# Reshaping an antibody interface with FimZ

An arginine, with a long greasy stem and a positively charged tip, projects from a helix at the heart of this binding site, among nonpolar and polar neighbors. The target was the LuxR-type helix-turn-helix domain of Fimbriae Z protein (FimZ) from Salmonella typhimurium, and the binder was an antibody Fv with a heavy chain (HC) and a light chain (LC).

Target sequence: GGHHDMPLSNREVTVLRYLANGMSNKEIAEQLLLSNKTISAHKANIFSKLGLHSIVELIDYAKSHE

Starting design: VH: QVQLVQSGAEVKKPGSSVKVSCKASGGSLRDFIISWVRQAPGQGLEWMGWILPIVGLANYAQKFQGRVIITADESSNTAYMELNSLKSEDTAVYYCAKILESRHGGRGEDDDGGLDIWGQGTMVTVSS VL: DIVLTQTPLSLPVSLGDQASISCRSSQSLVDDDGDNLLHWYLQKPGQSPKLLIYKASNRFSGVPDRFSGSGSGTDFTLKISRVEAEDLGVYFCSQAIQGFRATFGAGTKLELK

The predicted pose of the binder on its target:
């Protein structure tokens, strides 16, 4: 939840916001002028820091925190 | 235009809690990162924490860790800041503010960390 | 925490003067993209702060061109080319380079002589 030990970087917070809004890796990469590989790395770091395993789990996480 | 409208002034006793609301209009709260900043009388600005409402993730300044709870209710388009165990030094105006999204090279928006839209402020007075 | 040191803390001026305010950071404010994440705000008496300059040198929408920001790394300057009455108030620099965790300078009060 909101008490995960590892702090997110600015870029990770931004990427998380876009992922939770349903944007694809490609859309986020275009939005931020970054490569698909860089977005994938940010996703992996976000999932690790939040204790999540998939995009489905992230979407469920977002809905449960309404 | 996006606006942030806060709840009214409060007078509290030491040891009690306060919960300040921040309602967004002209935009959806889920699209924002909301920061809370306070200002004691005659003093500067002090960051308290932020929330990413779309996932309910909050991050707090170390000074307030354990005393502050920042939440958001997407259905009412409202963010909240609750400060517990109030002391006289918590007397301040409390602001909510949105993190700026700006265009990069004419494309979509990236978060820059500046605070572009501020609520009007909520005076909280803690007195015995 | 990143400490921002503003100088001067009080700046008496006459209308029409040029004003210059400094903000020095204890750590570099250059992000991975090469942007300088230093922002300037004006707080007029009785009002909420207003964003003036973001990322060191970008004027926010509606901000007159007499305001300009410059600097990089750890040293930043806000200049007002000709001070008008509406410019009076307290100026704050701010950064949030580490996970949007913000700090603010102590403020510079721009006031009439």

All structures and binding changes here came from a computer model, and none was measured. Numbering is sequential along each chain, and residues without an HC or LC label belong to the target.

In the starting model, the HC CDR-H2 loop lay against a largely nonpolar surface that included Val13, Leu16, Ala20, Leu50 and Tyr61. Acidic residues of CDR-H3 and CDR-L1 paired with the central Arg17 and with Arg11, while the CDR-L3 backbone hydrogen-bonded to Asn10. Each trial was made on, and compared with, the current lead, which at first was the starting design.

## 1. HC Leu52Gly

Modeling suggested that, upon HC Leu52Gly, the binder lost a great deal of affinity for the target. The CDR-H2 leucine had rested against Leu16 and Arg17, and without it the model could not place the binder reliably. Glycine has no side chain, so it probably left a hollow in the interface and loosened the loop. The leucine stayed.

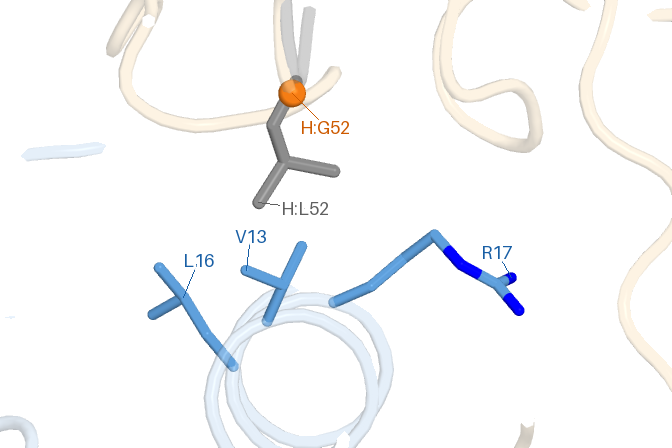
HC Leu52Gly laid onto the earlier pose near Val13, Leu16 and Arg17, with the old side chain gray, the new residue orange and target residues blue. These views use one predicted model apiece and draw its polar contacts as dashes; the description keeps to bonds found in a majority of the models.

## 2. HC Ile54Val

For HC Ile54Val, the predicted consequence was improved binding. In CDR-H2, isoleucine had touched Arg17, Ala20 and Asn21, whereas valine, one carbon smaller, reached only Arg17 and Ala20. Meanwhile HC Arg30 gained hydrogen bonds to the Ala20 backbone and, through its own backbone, to Asn21. Trimming the side chain may have let CDR-H1 settle closer. This variant became the current lead.

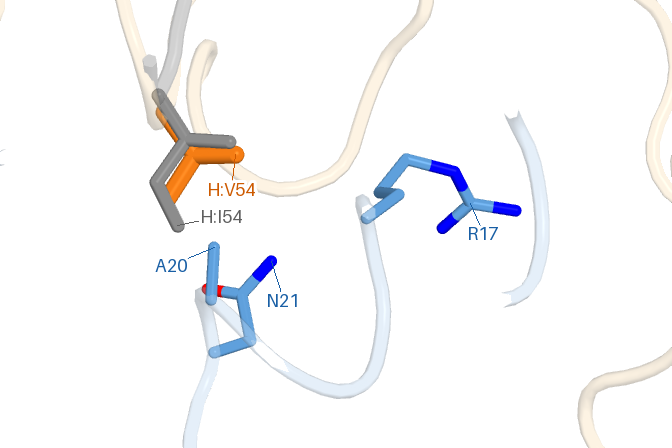
HC Ile54Val beside target Arg17, Ala20 and Asn21.

## 3. HC Val55Arg and LC Ile97Val

The variant carrying HC Val55Arg and LC Ile97Val was classified by the model as strongly affinity-reducing. HC Val55 in CDR-H2 had nestled against Tyr61 and Ala62, while LC Ile97 in CDR-L3 only grazed Asn10. The variant had no dependable docked arrangement. A long, charged side chain on a nonpolar patch was the likelier cause, but this trial could not separate the substitutions. Neither was kept.

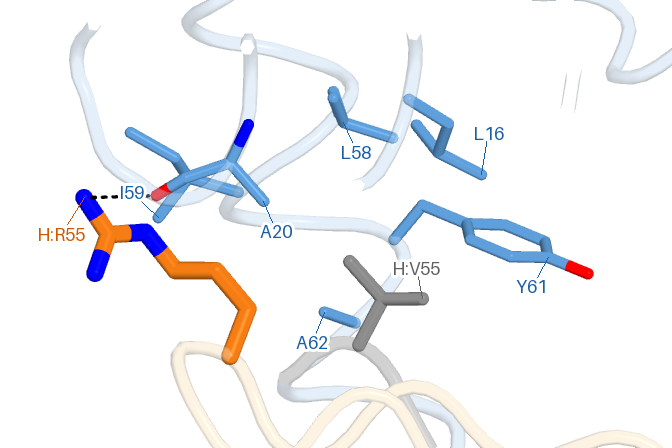
HC Val55Arg with target Leu16, Ala20, Leu58, Ile59, Tyr61 and Ala62.

## 4. LC Gly99Asp

With LC Gly99Asp, the predicted affinity of the binder for the target fell. This CDR-L3 position kept its backbone hydrogen bond to Asn10, the aspartate added contact with Pro7, and LC Ile97 gained a backbone hydrogen bond to Asn10. The contacts therefore did not explain the loss, though the loop may have needed a backbone shape that glycine adopts easily. The current lead was unchanged.

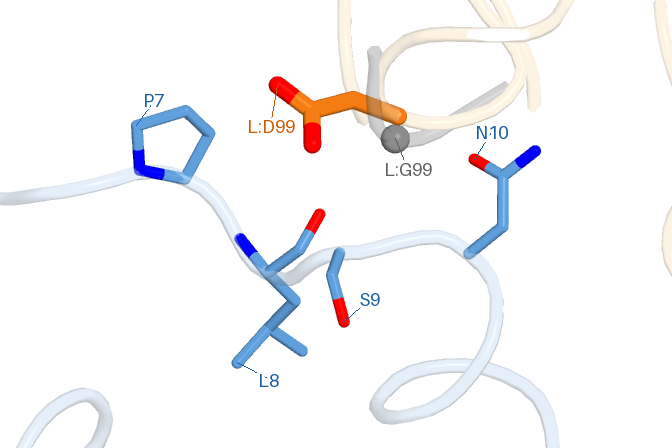
LC Gly99Asp next to target Pro7, Leu8, Ser9 and Asn10.

## 5. HC Gly56Arg

Binding was modeled for HC Gly56Arg, which neither helped nor hurt appreciably. The CDR-H2 glycine had only skimmed His65. Arginine lay along His65 and Glu66 and hydrogen-bonded to the Ala62 backbone. Such contacts at the end of the target chain may have been too exposed to repay the cost of ordering a flexible side chain. The substitution was not carried forward.

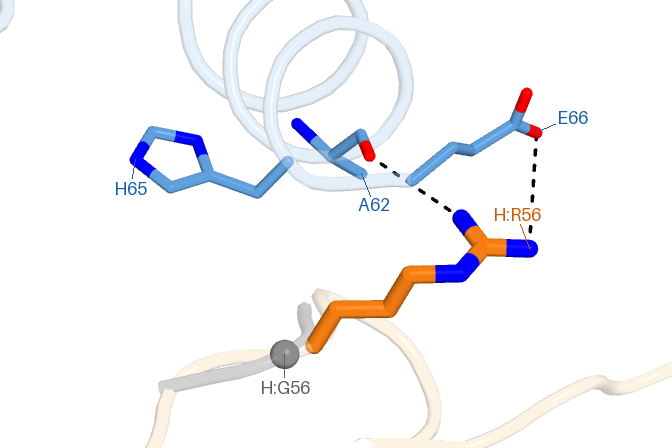
HC Gly56Arg with target Ala62, His65 and Glu66.

## 6. HC Gly108Glu

Upon HC Gly108Glu, modeling suggested, the binder lost much of its affinity. The CDR-H3 glycine had made only glancing contact with Gln31, and glutamate leaned against Leu32 instead. That new contact did not account for so large a drop, but replacing glycine may have restricted the bending of this long loop. Glycine was retained.

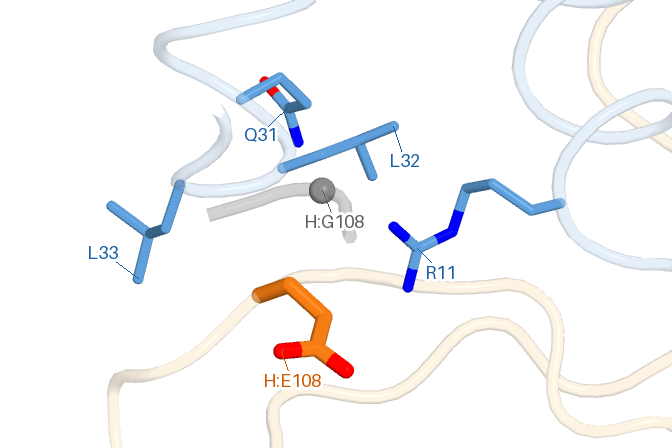
HC Gly108Glu near target Arg11, Gln31, Leu32 and Leu33, with the old binder laid onto the new pose.

## 7. LC Phe100Tyr

The predicted consequence of LC Phe100Tyr was that binding worsened. The CDR-L3 phenylalanine had covered Asn10 and Val13, with its backbone hydrogen-bonded to Asn10. Tyrosine preserved all this and added hydrogen bonds to Thr14 and the Asn10 backbone, although HC Glu74 in the framework came close to the like-charged Glu66.

A hydroxyl must shed water to enter an interface, and here its new bonds may not have covered that cost. The substitution was dropped.

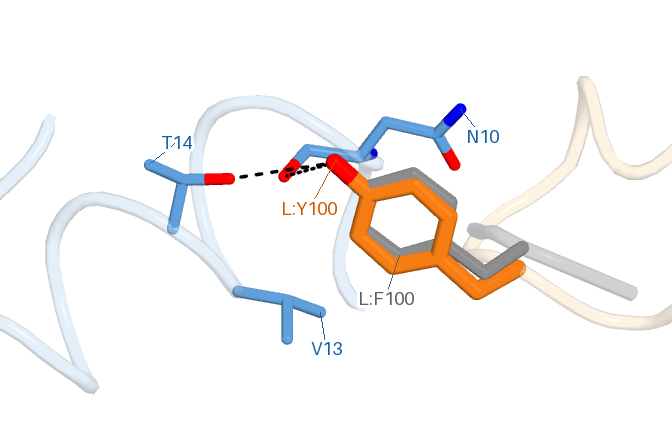
LC Phe100Tyr against target Asn10, Val13 and Thr14.

## 8. LC Phe100Asn

LC Phe100Asn was classed, by prediction, as strongly affinity-reducing. With a small amide replacing the ring that had covered Asn10 and Val13, the model settled on no trustworthy complex. Together with the tyrosine result, this suggested that the position needed a broad, nonpolar surface more than hydrogen-bonding groups. Phenylalanine remained.

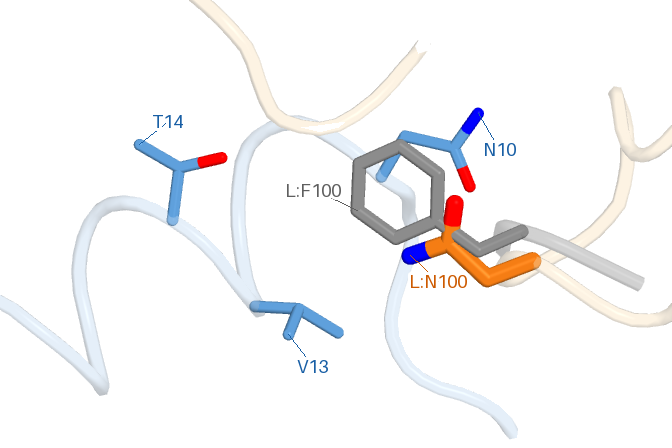
LC Phe100Asn with target Asn10, Val13 and Thr14.

## 9. HC Gly108Asp and LC Leu37Ile

With HC Gly108Asp and LC Leu37Ile together, computed affinity fell. Before and after, HC position 108 only brushed Gln31, and LC position 37 in CDR-L1 only brushed Asn10. Elsewhere, HC Asp110 lost its contact with Leu32, and HC Glu74 approached Glu66. A disturbed CDR-H3 would fit the glutamate result, but neither substitution was tested alone. Both were discarded.

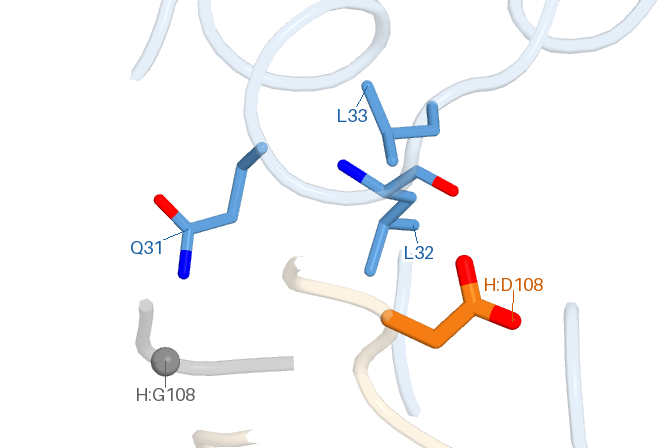
HC Gly108Asp near target Gln31, Leu32 and Leu33, with the old binder laid onto the new pose.

## 10. HC Gly108Leu

Binding was evaluated for HC Gly108Leu, which hurt it in the model. Leucine reached Tyr18 and HC Arg107 gained contact with Gln31, but HC Asp110 left Leu32 and HC Arg30 lost its hydrogen bond to the Ala20 backbone. Since a nonpolar replacement also fared poorly, charge alone could not explain the results here. Glycine's small size or flexibility probably mattered, and it stayed.

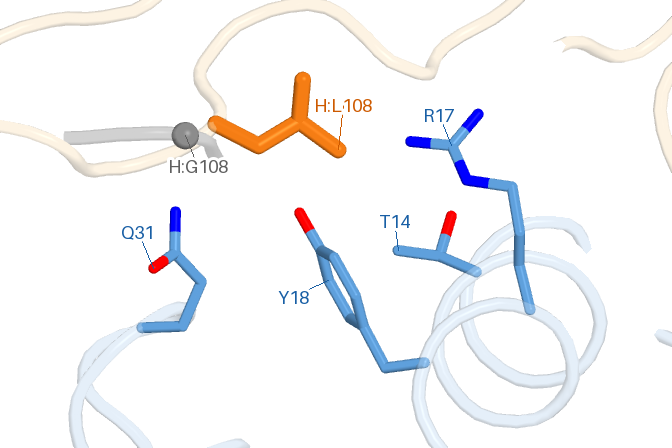
HC Gly108Leu among target Thr14, Arg17, Tyr18 and Gln31.

## 11. HC Glu101Asn

Modeling suggested that, upon HC Glu101Asn, the binder gained affinity. The CDR-H3 glutamate had formed a salt bridge with Arg17, and the shorter, neutral asparagine traded this for a hydrogen bond to Tyr18. HC Glu109 also came to rest against Gln31 and hydrogen-bonded to it.

Arg17 still had HC Asp111 as a partner, so the lost bridge may have been redundant in this acid-rich loop. The variant, which retained HC Ile54Val, became the current lead.

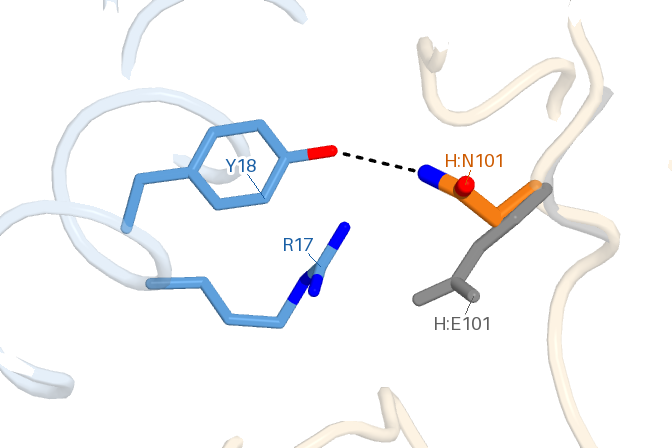
HC Glu101Asn beside target Arg17 and Tyr18.

## 12. HC Ile33Arg and HC Asp111Gly

For HC Ile33Arg combined with HC Asp111Gly, the predicted consequence was far worse binding. HC Ile33 in CDR-H1 had lightly touched Val13 and Arg17. HC Asp111 in CDR-H3 had lain against Thr14, hydrogen-bonded to it and formed a salt bridge with Arg17. No reliable binding mode emerged for the variant.

The pair removed an acidic partner of Arg17 and put a positive charge nearby, and either change could have been responsible. Neither was kept.

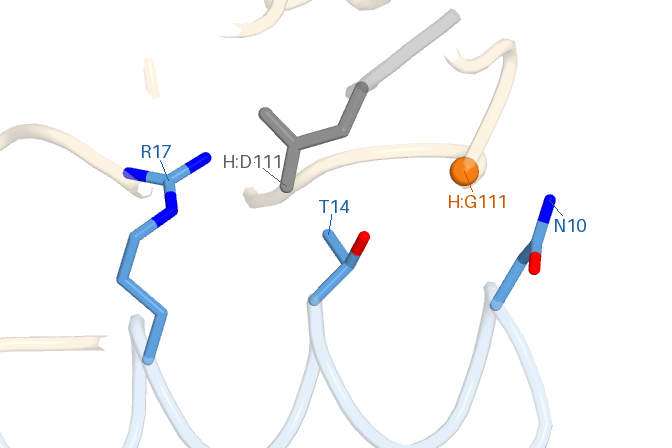
HC Asp111Gly laid onto the earlier pose, with target Asn10, Thr14 and Arg17.

## 13. HC Phe32Tyr

The model classified HC Phe32Tyr as about affinity-neutral. Either ring at this CDR-H1 position made only marginal contact with Arg17, although neighboring HC Ile33 now sat against Val13. The added hydroxyl apparently had little to gain or disturb at the edge of the interface. The current lead stood.

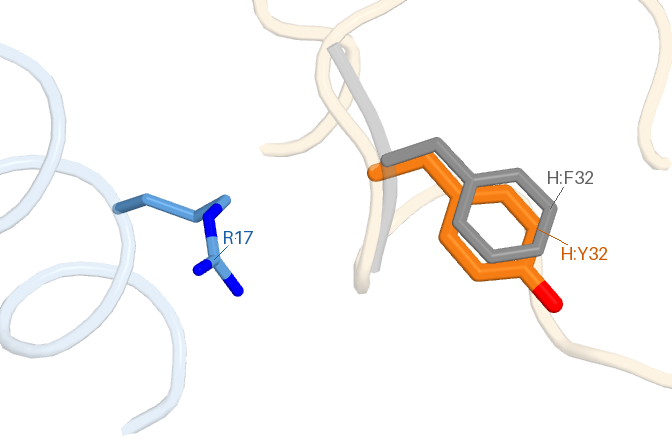
HC Phe32Tyr near target Arg17.

## 14. HC Asp110Tyr and LC Asp33Gln

With HC Asp110Tyr and LC Asp33Gln, predicted affinity rose. Both aspartates had formed salt bridges with Arg11, and HC Asp110 had also touched Leu32. The CDR-H3 tyrosine lay against Arg11 and Leu32 and hydrogen-bonded to the Leu32 backbone, while the CDR-L1 glutamine merely grazed Arg11 and Leu34. LC Asp31 took over the pairing with Arg11, HC Ile33 met Val13, and HC Val55 met Leu16.

An aromatic ring can cover both an arginine and a leucine, so the interface plausibly gained packing while keeping the arginine's charge balanced. The credit belonged to the pair, and both substitutions joined the current lead.

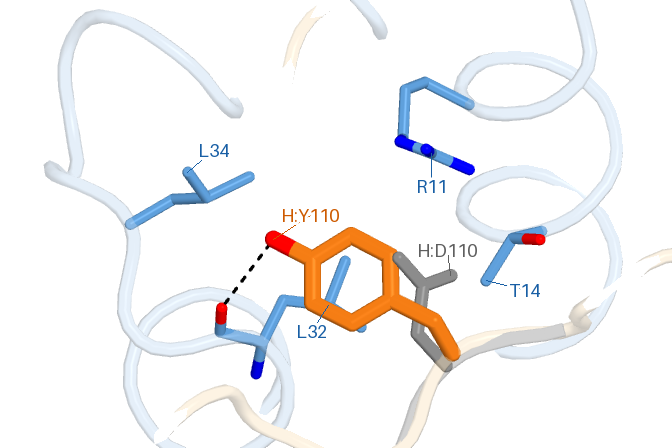
HC Asp110Tyr with target Arg11, Thr14, Leu32 and Leu34.

## 15. LC Phe100Asp

Binding was computed for LC Phe100Asp, which hurt it severely. Phenylalanine had still covered Asn10 and Val13, and with aspartate the binder's placement became uncertain. As with asparagine, the ring's surface was gone, and burying a charge beside Val13 would probably have been costly. Phenylalanine was kept.

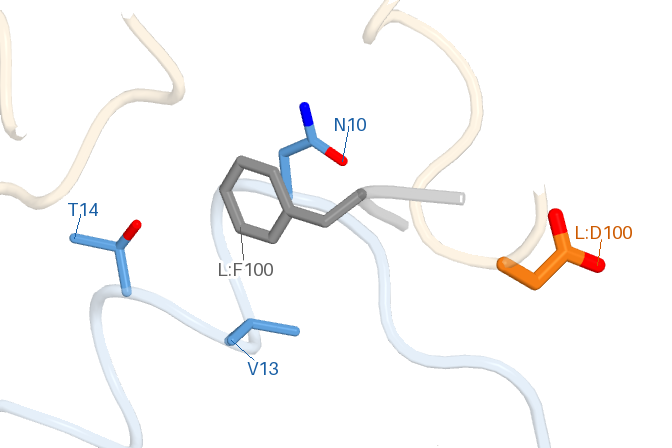
LC Phe100Asp laid onto the earlier pose, with target Asn10, Val13 and Thr14.

## 16. HC Phe32Asp

Modeling suggested that HC Phe32Asp cost the binder affinity. Like phenylalanine, aspartate scarcely reached Arg17, and it formed no salt bridge, so the contacts offered no explanation. Because tyrosine had been tolerated, an aromatic ring here may have supported the shape of CDR-H1. The substitution was set aside.

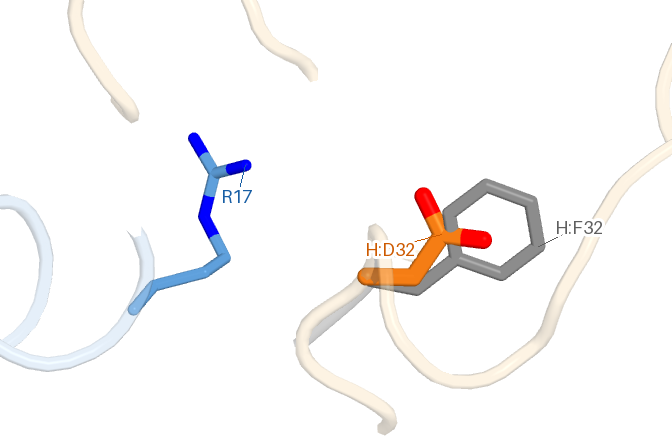
HC Phe32Asp near target Arg17.

## 17. HC Val55Arg

The predicted consequence of HC Val55Arg on its own was much worse binding. Valine had fitted against Leu16, Tyr61 and Ala62, and arginine again left the model without a credible complex. On this lead, the substitution thus needed no accompanying LC change to do harm, probably because the nonpolar patch could accommodate neither its length nor its charge. Valine stayed.

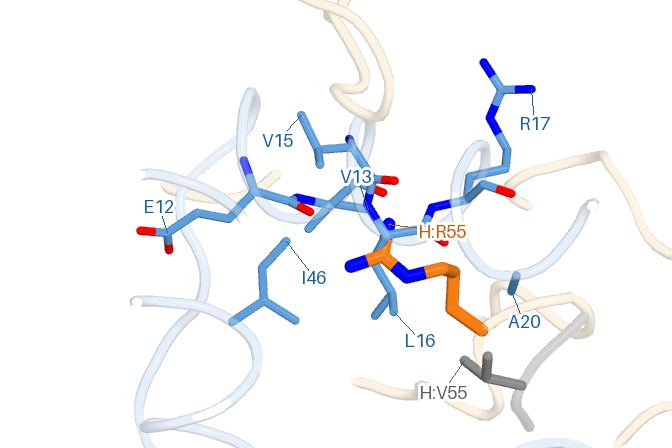
HC Val55Arg laid onto the earlier pose, with target Glu12, Val13, Val15, Leu16, Arg17, Ala20 and Ile46.

## The resulting design

The best design came from trial 14 and carried HC Ile54Val, HC Glu101Asn, HC Asp110Tyr and LC Asp33Gln. It was predicted to bind far better than the starting design, and its interface was modeled with confidence.

Final design: VH: QVQLVQSGAEVKKPGSSVKVSCKASGGSLRDFIISWVRQAPGQGLEWMGWILPVVGLANYAQKFQGRVIITADESSNTAYMELNSLKSEDTAVYYCAKILNSRHGGRGEYDDGGLDIWGQGTMVTVSS VL: DIVLTQTPLSLPVSLGDQASISCRSSQSLVDDQGDNLLHWYLQKPGQSPKLLIYKASNRFSGVPDRFSGSGSGTDFTLKISRVEAEDLGVYFCSQAIQGFRATFGAGTKLELK

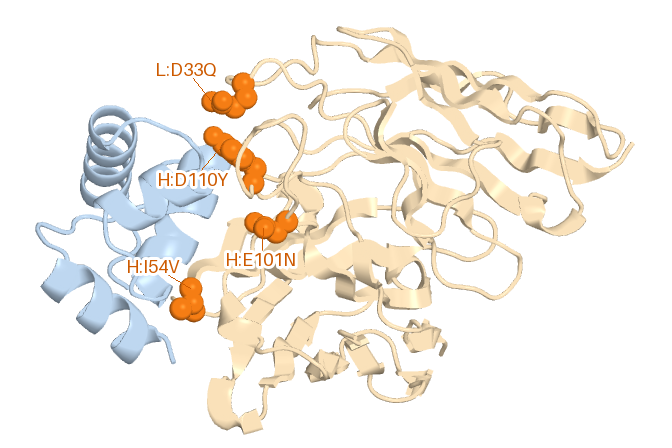
The whole final complex, with the target pale blue, the binder pale orange and side chains that differ from the start as orange spheres.

## What this target wants from a binder

The predictions favored compact nonpolar side chains over Leu16, Ala20, Tyr61 and Ala62: leucine at HC 52 and valine at HC 54 and 55. Over Asn10 and Val13, they favored phenylalanine at LC 100, with the CDR-L3 backbone hydrogen-bonded to Asn10. HC Trp50 and HC Leu57 added cover for Val13 and Leu50, though neither was varied.

Around the arginines, they favored a few well-placed acids, with HC Asp111 facing Arg17 and LC Asp31 and LC Asp32 facing Arg11. Neutral asparagine at HC 101 suited Tyr18, and tyrosine at HC 110, tested only alongside glutamine at LC 33, suited Arg11 and Leu32.

They disfavored removing the side chain at HC 52, placing arginine at HC 55, introducing polar groups at LC 100, swapping the ring at HC 32 for aspartate, and replacing the glycines at HC 108 and LC 99. Extra contacts alone were a poor guide, since several variants gained them with no rise in predicted affinity.